Designing a minibinder for an archaeal HAD hydrolase-like protein

How does a binder grip a surface where amides, charged side chains and exposed loop backbone lie among aromatic and aliphatic groups? Any polar group it buries gives up water and needs a new partner. That is the problem posed by this site on the HAD hydrolase-like protein from Candidatus Lokiarchaeota archaeon. All structures and binding effects here are computed, not measured.

Target sequence: MTNVNKILVSFDLDYTLIYNSQGIVNSFNYALNKYNLPPKKPNEIEKMIGEPLDHMFSEFSSMDPTILSSAFREFYSRKGIFQSQLIPGVQNILKMLKKHKFQLGVITSKKQEIAEQIIRYLKIRDYFEYVIGETPERKTLGKLDPSLKAIISNKFPEHQVIVVGDHPKDAKLSNNLECFFIGVLTGHYGKEELKKEKPNNSIVVNSVNEISIDLIKNLLKKRKLK

Starting binder, 89 residues: MSDEELQREFAQLMKEQYGFADDDPAAQRQFRALQEYNQKSENAPLEEAQEAVEELNEANDEFAEELRRRGRRPRRGFNFFDFFRRRRR

This is the structural model for those sequences.
């Protein structure tokens, strides 16, 4: 029996609630240019969005990625974060979920301070009980860090939890949290890739706009133990 | 690309993805809000860009509600914000 007052919906940020790819591409190429490296095409960079920044740079250069990441962050904090916008309909979905007494959160691969800045800039911060981004303690494993399960369990001990995201890492996060998953197709991954990572206790929709109270209730009724 | 050409291409995209008529007021409002936001996010002080964010959020809300009312949804994998990103060059 699911109590709607005990439902937590935890969203990814990039390609789930927002588009920020132009800001990321511009910041990436700014960093490369600063150190006389050739720029990369937007789609090459966009395929890596959601991975740790140092990893992204190591795929394109043998230079110390921490130097490139520092240059990225300088431009990104100054300009790139403001090259963001909500996916259409996101604010309506957040309003609808809050109206029905759901509690909402964000778990993202973005650095904690940057995620907070973007969410406040886009006027959606007040919908969320928490925003969890990259910190020094979670830099290596990110969303897959075991501490996230403890954080969520301690703060929301009786809640049914749903992770919403566009990336296989979000499905893996839902496995680590032993919860439900709603995959969205607004990123670079398709239904089969997302269902491969979370075949049970999951559904895939085209965007967050297709999330409804009935969809959530039907998902929670079909709980399969594994 | 001229503003008129951009508006025609946006109208065609909205027709293909959602079935809007070429001159649909909801599609035109969405275009104007998105165009203003994109320009301000590039060129204006932060306060003006953030005001345009709020206006865009409201236009997006109205657009999403209109789609729901019509029973329409986009093709799988659709990202209409790529429209402006690809045309800014």
């Amino acid at each position: 029996m699911t109590n709607v007052n005990k439902i937590l919906v935890s969203f990814d940020l990039d390609y789930t609630l927002i588009y920020n790819s132009q800001g990321i591409v511009n910041s990436f190429n700014y960093a490369l240019n600063k150190y006389n490296l050739p720029p990369k095409k937007p789609n090459e960079i966009e395929k890596m969005i959601g991975e740790p920044l140092d990893h992204m740079f190591s795929e394109f250069s043998s230079m110390d990625p921490t130097i490139l990441s520092s240059a990225f962050r300088e431009f990104y904090s100054r300009k790139g974060i403001f090259q963001s916008q909500l996916i259409p309909g996101v604010q309506n979905i957040l309003k609808m979920l809050k109206k029905h007494k759901f509690q909402l959160g964000v778990i993202t691969s973005k650095k904690q301070e940057i995620a907070e800045q973007i969410i406040r800039y886009l006027k959606i911060r007040d919908y969320f009980e928490y925003v969890i981004g990259e910190t020094p303690e979670r830099k290596t494993l990110g969303k897959l860090d075991p501490s996230l399960k403890a954080i969520i369990s301690n703060k929301f001990p009786e809640h049914q939890v749903i992770v919403v995201g566009d990336h296989p890492k979000d499905a893996k996060l839902s496995n680590n949290l032993e919860c439900f998953f709603i995959g969205v197709l607004t990123g670079h991954y398709g239904k089969e890739e997302l269902k491969k990572e979370k075949p049970n206790n999951s559904i895939v929709v085209n965007s967050v706009n297709e999330i409804s109270i009935d969809l959530i209730k039907n998902l929670l009724k079909k709980r399969k133990l594994k | 690309m001229s503003d008129e050409e951009l508006q025609r291409e946006f109208a065609q995209l909205m027709k293909e993805q959602y079935g809007f008529a070429d001159d649909d007021p909801a599609a035109q409002r969405q275009f104007r809000a998105l165009q203003e936001y994109n320009q301000k996010s590039e060129n204006a002080p932060l306060e003006e860009a953030q005001e345009a964010v709020e206006e865009l959020n409201e236009a997006n809300d109205e657009f999403a509600e209109e789609l729901r009312r019509r029973g329409r949804r986009p093709r799988r994998g659709f990202n209409f914000f790529d429209f402006f990103r690809r045309r800014r060059r």

Each round changes the template, the best binder so far, and only changes that improve on it are carried forward.

1. Problem: What does Tyr37Trp do in the binder's second helix? Solution: Predicted binding is about the same, so Tyr37 stays. Tyrosine hydrogen-bonds to target Tyr121 and the backbone of Phe82 and Ser84, whereas tryptophan lies against Gln83, Ser84 and Gln85. The broader ring may make up for the lost bonds.

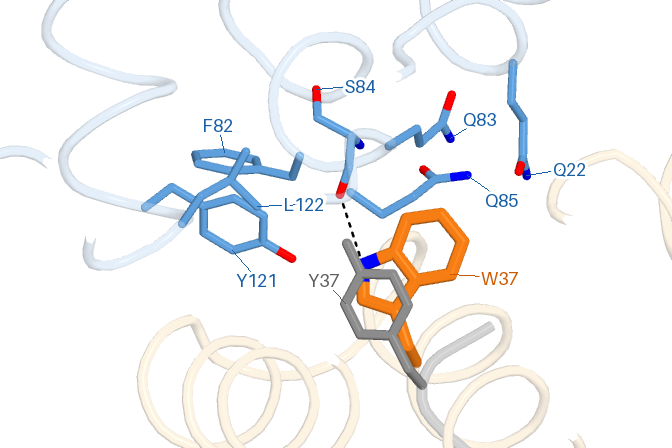
Tyr37Trp, with the old side chain gray, the new one orange, and target residues including Phe82, Ser84 and Tyr121 blue. Here and below, any dashes link polar atoms that lie close in one sampled model; the description keeps to bonds found in a majority of the models.

2. Problem: How does Tyr37Asn fare alongside Asp61Ala in the third helix? Solution: The pair is expected to reduce affinity and is dropped. In the template, Tyr37 makes its hydrogen bonds, while Asp61 bonds to target Gln91 and Asn92 and forms a salt bridge with Lys95. The variant cannot be placed reliably on the target, so its contacts are unknown, and neither change can be blamed alone.

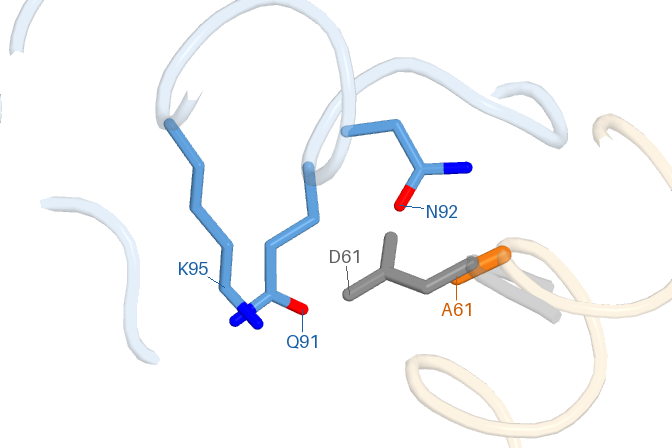
Asp61Ala with target Gln91, Asn92 and Lys95.

3. Problem: What follows from Phe81Ile in the fourth helix and Arg88Met in the tail? Solution: Predicted affinity hardly moves, and neither is kept. Isoleucine retains the phenylalanine's contact with target Gln85 and also meets Gln22. Binder Arg88 only grazes that same Gln22, and methionine finds no steady partner.

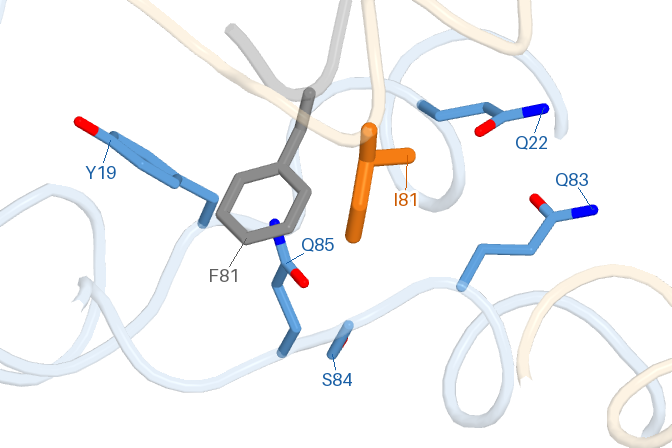
Phe81Ile near target Gln22 and Gln85, with the old binder laid onto the new pose.

4. Problem: What about Pro74Met, in the loop after the third helix? Solution: Predicted binding is stronger, and Met74 joins the template. Proline scarcely reaches target Asn206, whereas methionine rests on target Pro88 and bonds to Asn206 through its backbone. Both the longer side chain and a backbone freed from proline's ring may help.

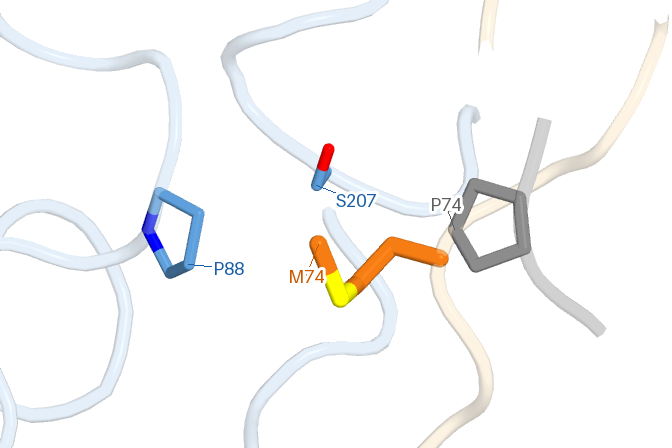
Pro74Met with target Pro88 and Ser207.

5. Problem: How does the third helix take Asn60Phe? Solution: Modelled binding weakens, so Asn60 remains. Asparagine touches target Pro88 and hydrogen-bonds to the Leu86 backbone. Phenylalanine covers Gln85, Leu86 and Pro88 without that bond, and binder Leu56 loses contact with target Gln85. A bulky nonpolar group may fit poorly beside this loop.

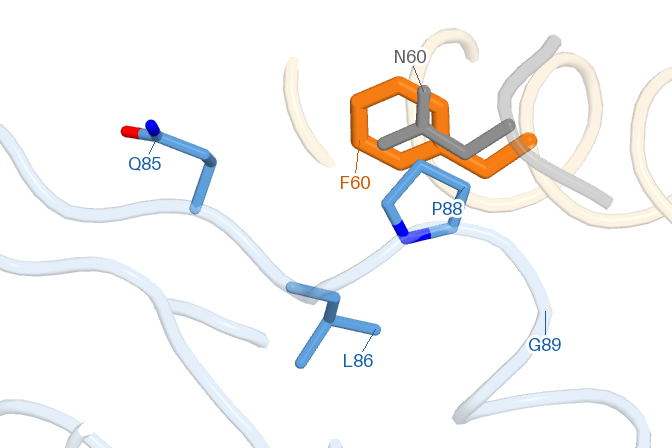
Asn60Phe beside target Gln85, Leu86 and Pro88.

6. Problem: What is the effect of Gln50Arg, earlier in that helix? Solution: It is expected to reduce affinity and is set aside. Glutamine bonds to the backbone of target Arg120 and Tyr121. Arginine still leans on Tyr121, but loses those bonds and brings its positive charge near target Lys123, both plausible costs.

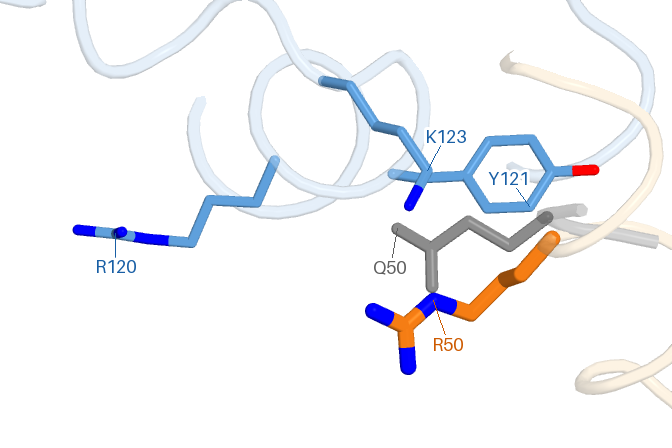
Gln50Arg with target Arg120, Tyr121 and Lys123.

7. Problem: What happens with Val53Asn, one turn along? Solution: Predicted binding is stronger, and the change is kept. Valine's nonpolar contacts with target Tyr121 and Leu122 give way to a hydrogen bond to the Ser84 backbone. Binder Tyr37 also switches its bonds from target Phe82 and Tyr121 to Gln22 and Gln85. The gain may come from this whole rearranged polar network.

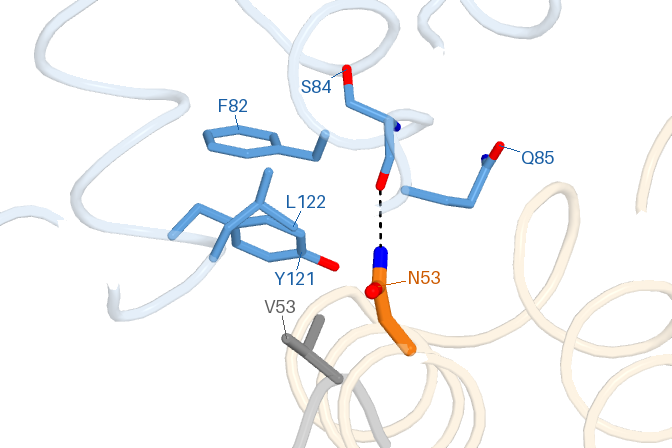
Val53Asn among target Ser84, Tyr121 and Leu122.

8. Problem: How does the binder's loop respond to Arg76Gly? Solution: Predicted affinity falls, so Arg76 stays. Arginine lies against target Leu185, which glycine hardly reaches. Binder Asp61 also loses bonds to the backbone of target Val90 and Gln91. Removing the side chain probably sacrifices packing and may loosen the loop.

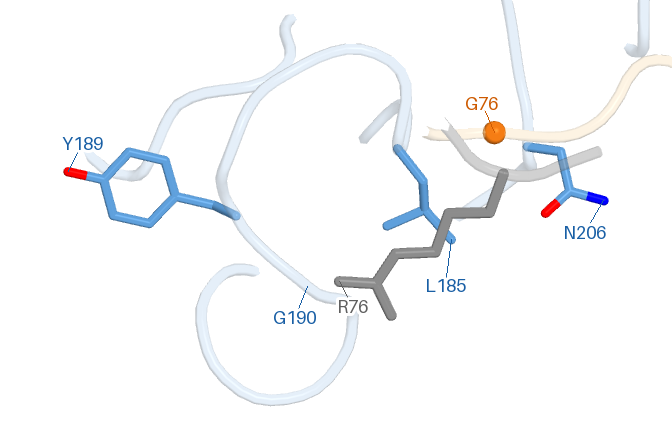
Arg76Gly with target Leu185, Tyr189 and Asn206.

9. Problem: What do Phe81Tyr and Arg85Met do together in the fourth helix? Solution: They are expected to enhance affinity, and both enter the template. Tyrosine adds a hydrogen bond to target Gln22, which phenylalanine only touches. Methionine gives up arginine's salt bridge with target Glu46 and settles against Ser21, Gln22 and Pro42. Binder Arg88 gains a bond to target Asn26. Better coverage around Gln22 may explain the result, but the credit cannot be divided.

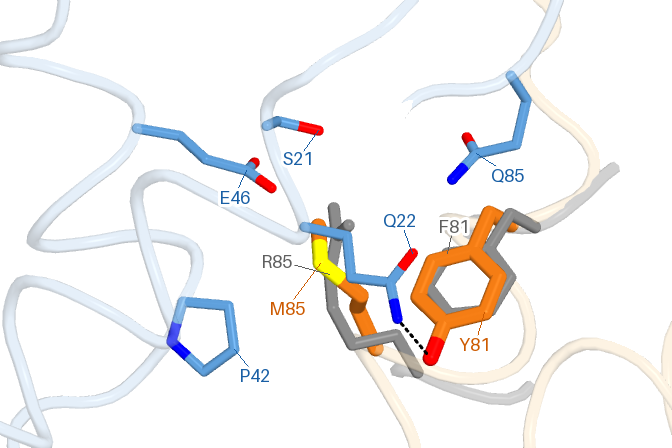
Arg85Met and Phe81Tyr with target Ser21, Gln22, Pro42, Glu46 and Gln85.

10. Problem: What comes of Ala64Val in the third helix with Asn79Lys in the loop? Solution: Computed binding is stronger, and both are carried forward. Valine keeps alanine's contact with target Pro88 and extends to Asn209, while lysine, like asparagine, rests on target Tyr19. Added packing from either change may outweigh the hydrogen bonds lost from binder Asn60 to target Leu86 and from binder Arg68 to target Asn209.

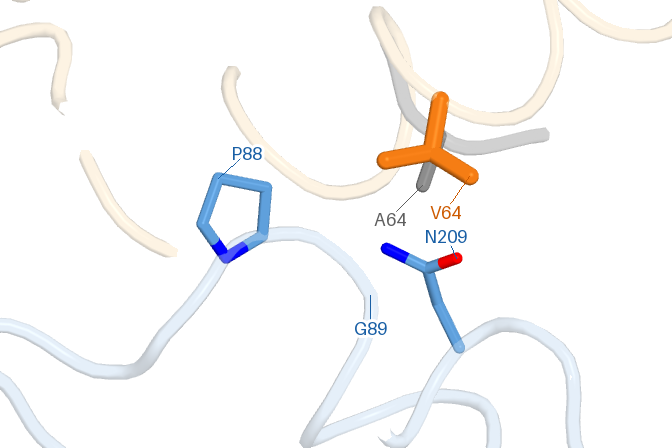
Ala64Val with target Pro88, Gly89 and Asn209.

11. Problem: How does Leu56Arg fare in the third helix? Solution: Predicted binding is weaker, and leucine is retained. Arginine makes fuller contact with target Gln85, but binder Tyr37 loses its hydrogen bonds to target Gln22 and Gln85. That disruption seems to outweigh a new salt bridge between binder Arg86 and target Glu46.

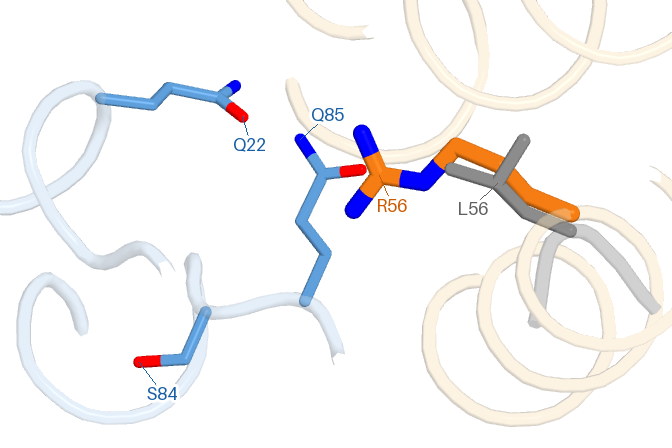
Leu56Arg near target Gln22, Ser84 and Gln85.

12. Problem: What does Lys79Ser do in the loop? Solution: It is expected to reduce affinity, so Lys79 stays. Serine only brushes target Tyr19, and binder Tyr81 and Met85 lose interactions with target Gln22. A side chain long enough to reach the Tyr19 ring may help position the fourth helix.

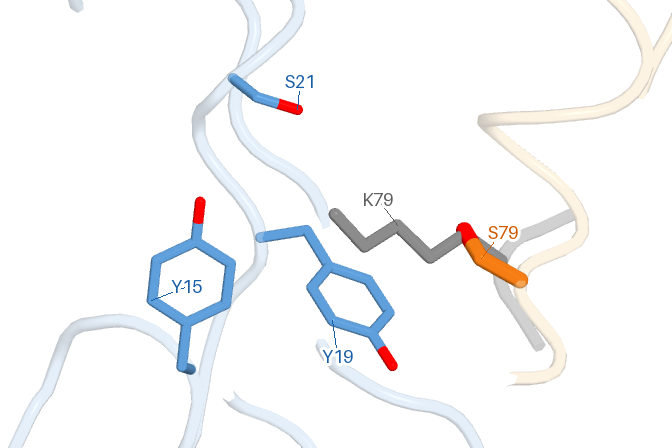
Lys79Ser with target Tyr15, Tyr19 and Ser21.

13. Problem: What follows from Glu54Gln in the third helix? Solution: Predicted binding is essentially unchanged, and the template stands. Glutamine still touches target Lys123 but loses glutamate's salt bridge to it, suggesting that this charge pair contributes little.

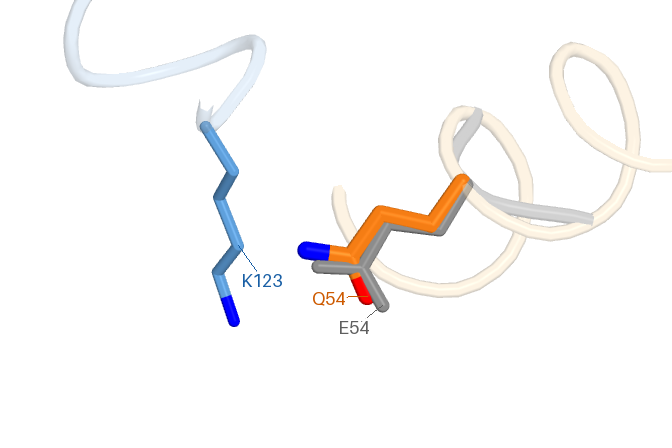
Glu54Gln beside target Lys123.

14. Problem: What about Gln50Trp in the third helix with Arg73Gln in the loop? Solution: Modelled affinity drops, and both are discarded. Tryptophan touches target Tyr121 without glutamine's hydrogen bonds, and binder residue 73 loses its salt bridge to target Glu210. The first loss echoes round 6, though either could be responsible.

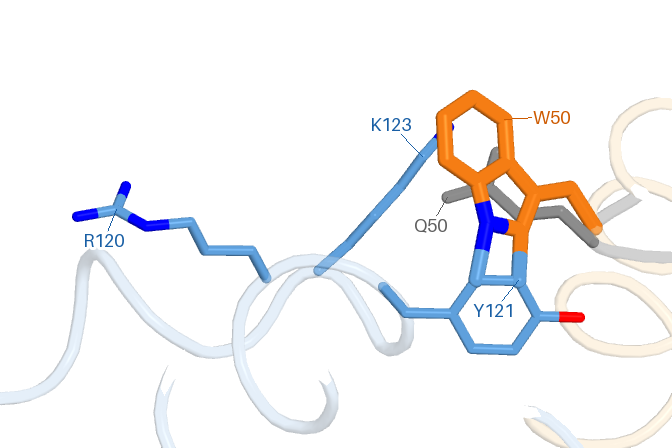
Gln50Trp with target Arg120, Tyr121 and Lys123.

15. Problem: What is the effect of Glu65Asp, late in the third helix? Solution: Predicted affinity holds level, and Glu65 stays. Both acids merely skim target Asn92, so shortening the side chain probably has little to disturb.

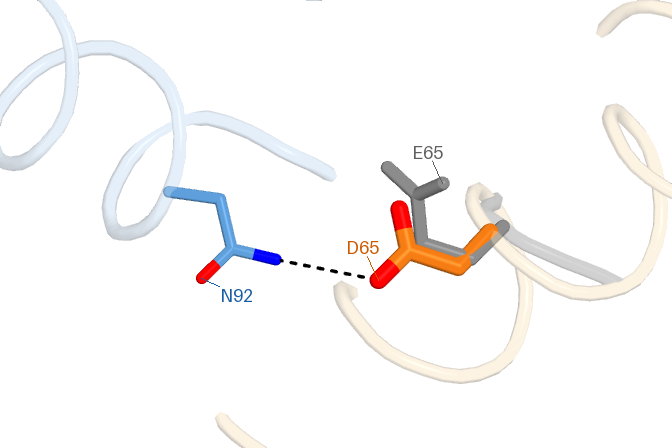
Glu65Asp near target Asn92.

16. Problem: How does the same helix respond to Asn60Ile? Solution: Predicted binding is far weaker, and the change is rejected. Both residues touch target Pro88, so the local contacts do not explain the drop. Elsewhere, binder Glu42 and Asn57 lose hydrogen bonds to target Gln22 and Leu86 respectively, and binder Asp61 leaves target Gly89. As with phenylalanine, nonpolar bulk here may unseat other contacts.

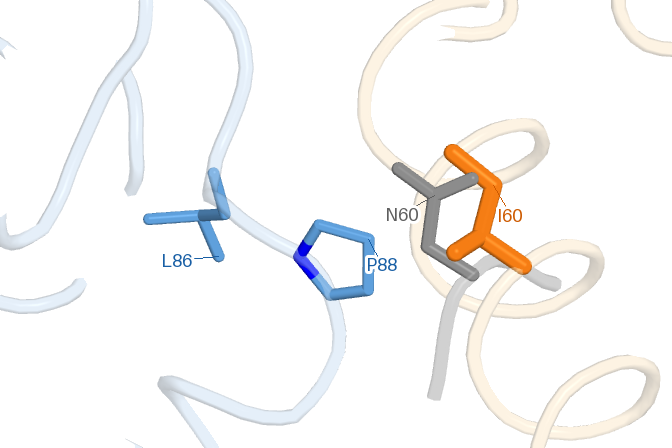
Asn60Ile with target Leu86 and Pro88.

17. Problem: What does Glu54Asp do in that helix? Solution: Expected affinity is about the same, so Glu54 remains. The shorter acid preserves both the contact and the salt bridge with target Lys123, consistent with a tolerant position.

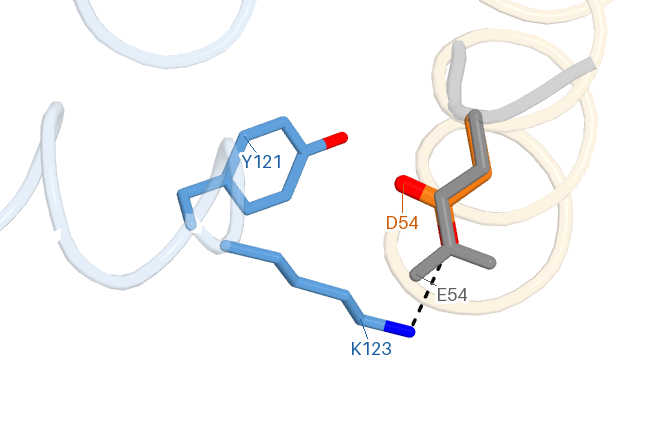
Glu54Asp with target Tyr121 and Lys123.

The best design is the template from round 10, carrying Val53Asn, Ala64Val, Pro74Met, Asn79Lys, Phe81Tyr and Arg85Met. Its predicted binding is far stronger than that of the starting binder, and its interface is modelled with confidence.

Final sequence: MSDEELQREFAQLMKEQYGFADDDPAAQRQFRALQEYNQKSENAPLEEAQEANEELNEANDEFVEELRRRGRRMRRGFKFYDFFMRRRR

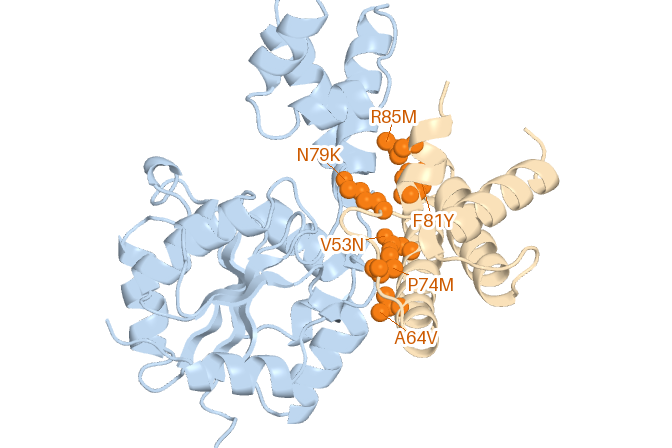
The final complex, with the target pale blue, the binder pale orange, and side chains that differ from the start as orange spheres.

The predictions favor a third helix whose polar side chains bond to the target's backbone: binder Gln50 to target Tyr121, Asn53 to Ser84, Asn57 to Leu86, and Asp61 to Gly89, Gln91 and Asn92. Around target Pro88 they favor nonpolar contact from binder Val64, Met74 and Phe80, with a small, polar asparagine at 60. Long side chains at binder positions 76 and 79 reach target Leu185 and Tyr19, while binder Tyr37, Tyr81 and Met85 gather around target Gln22. Of these, Asn57 and Phe80 are never varied, and the gains at 64, 79, 81 and 85 come only from paired changes.

The predictions disfavor bulky nonpolar residues at binder position 60, arginine at 50 or 56, and cutting 76 or 79 down to a tiny residue. Positions 54 and 65 tolerate the conservative changes tried.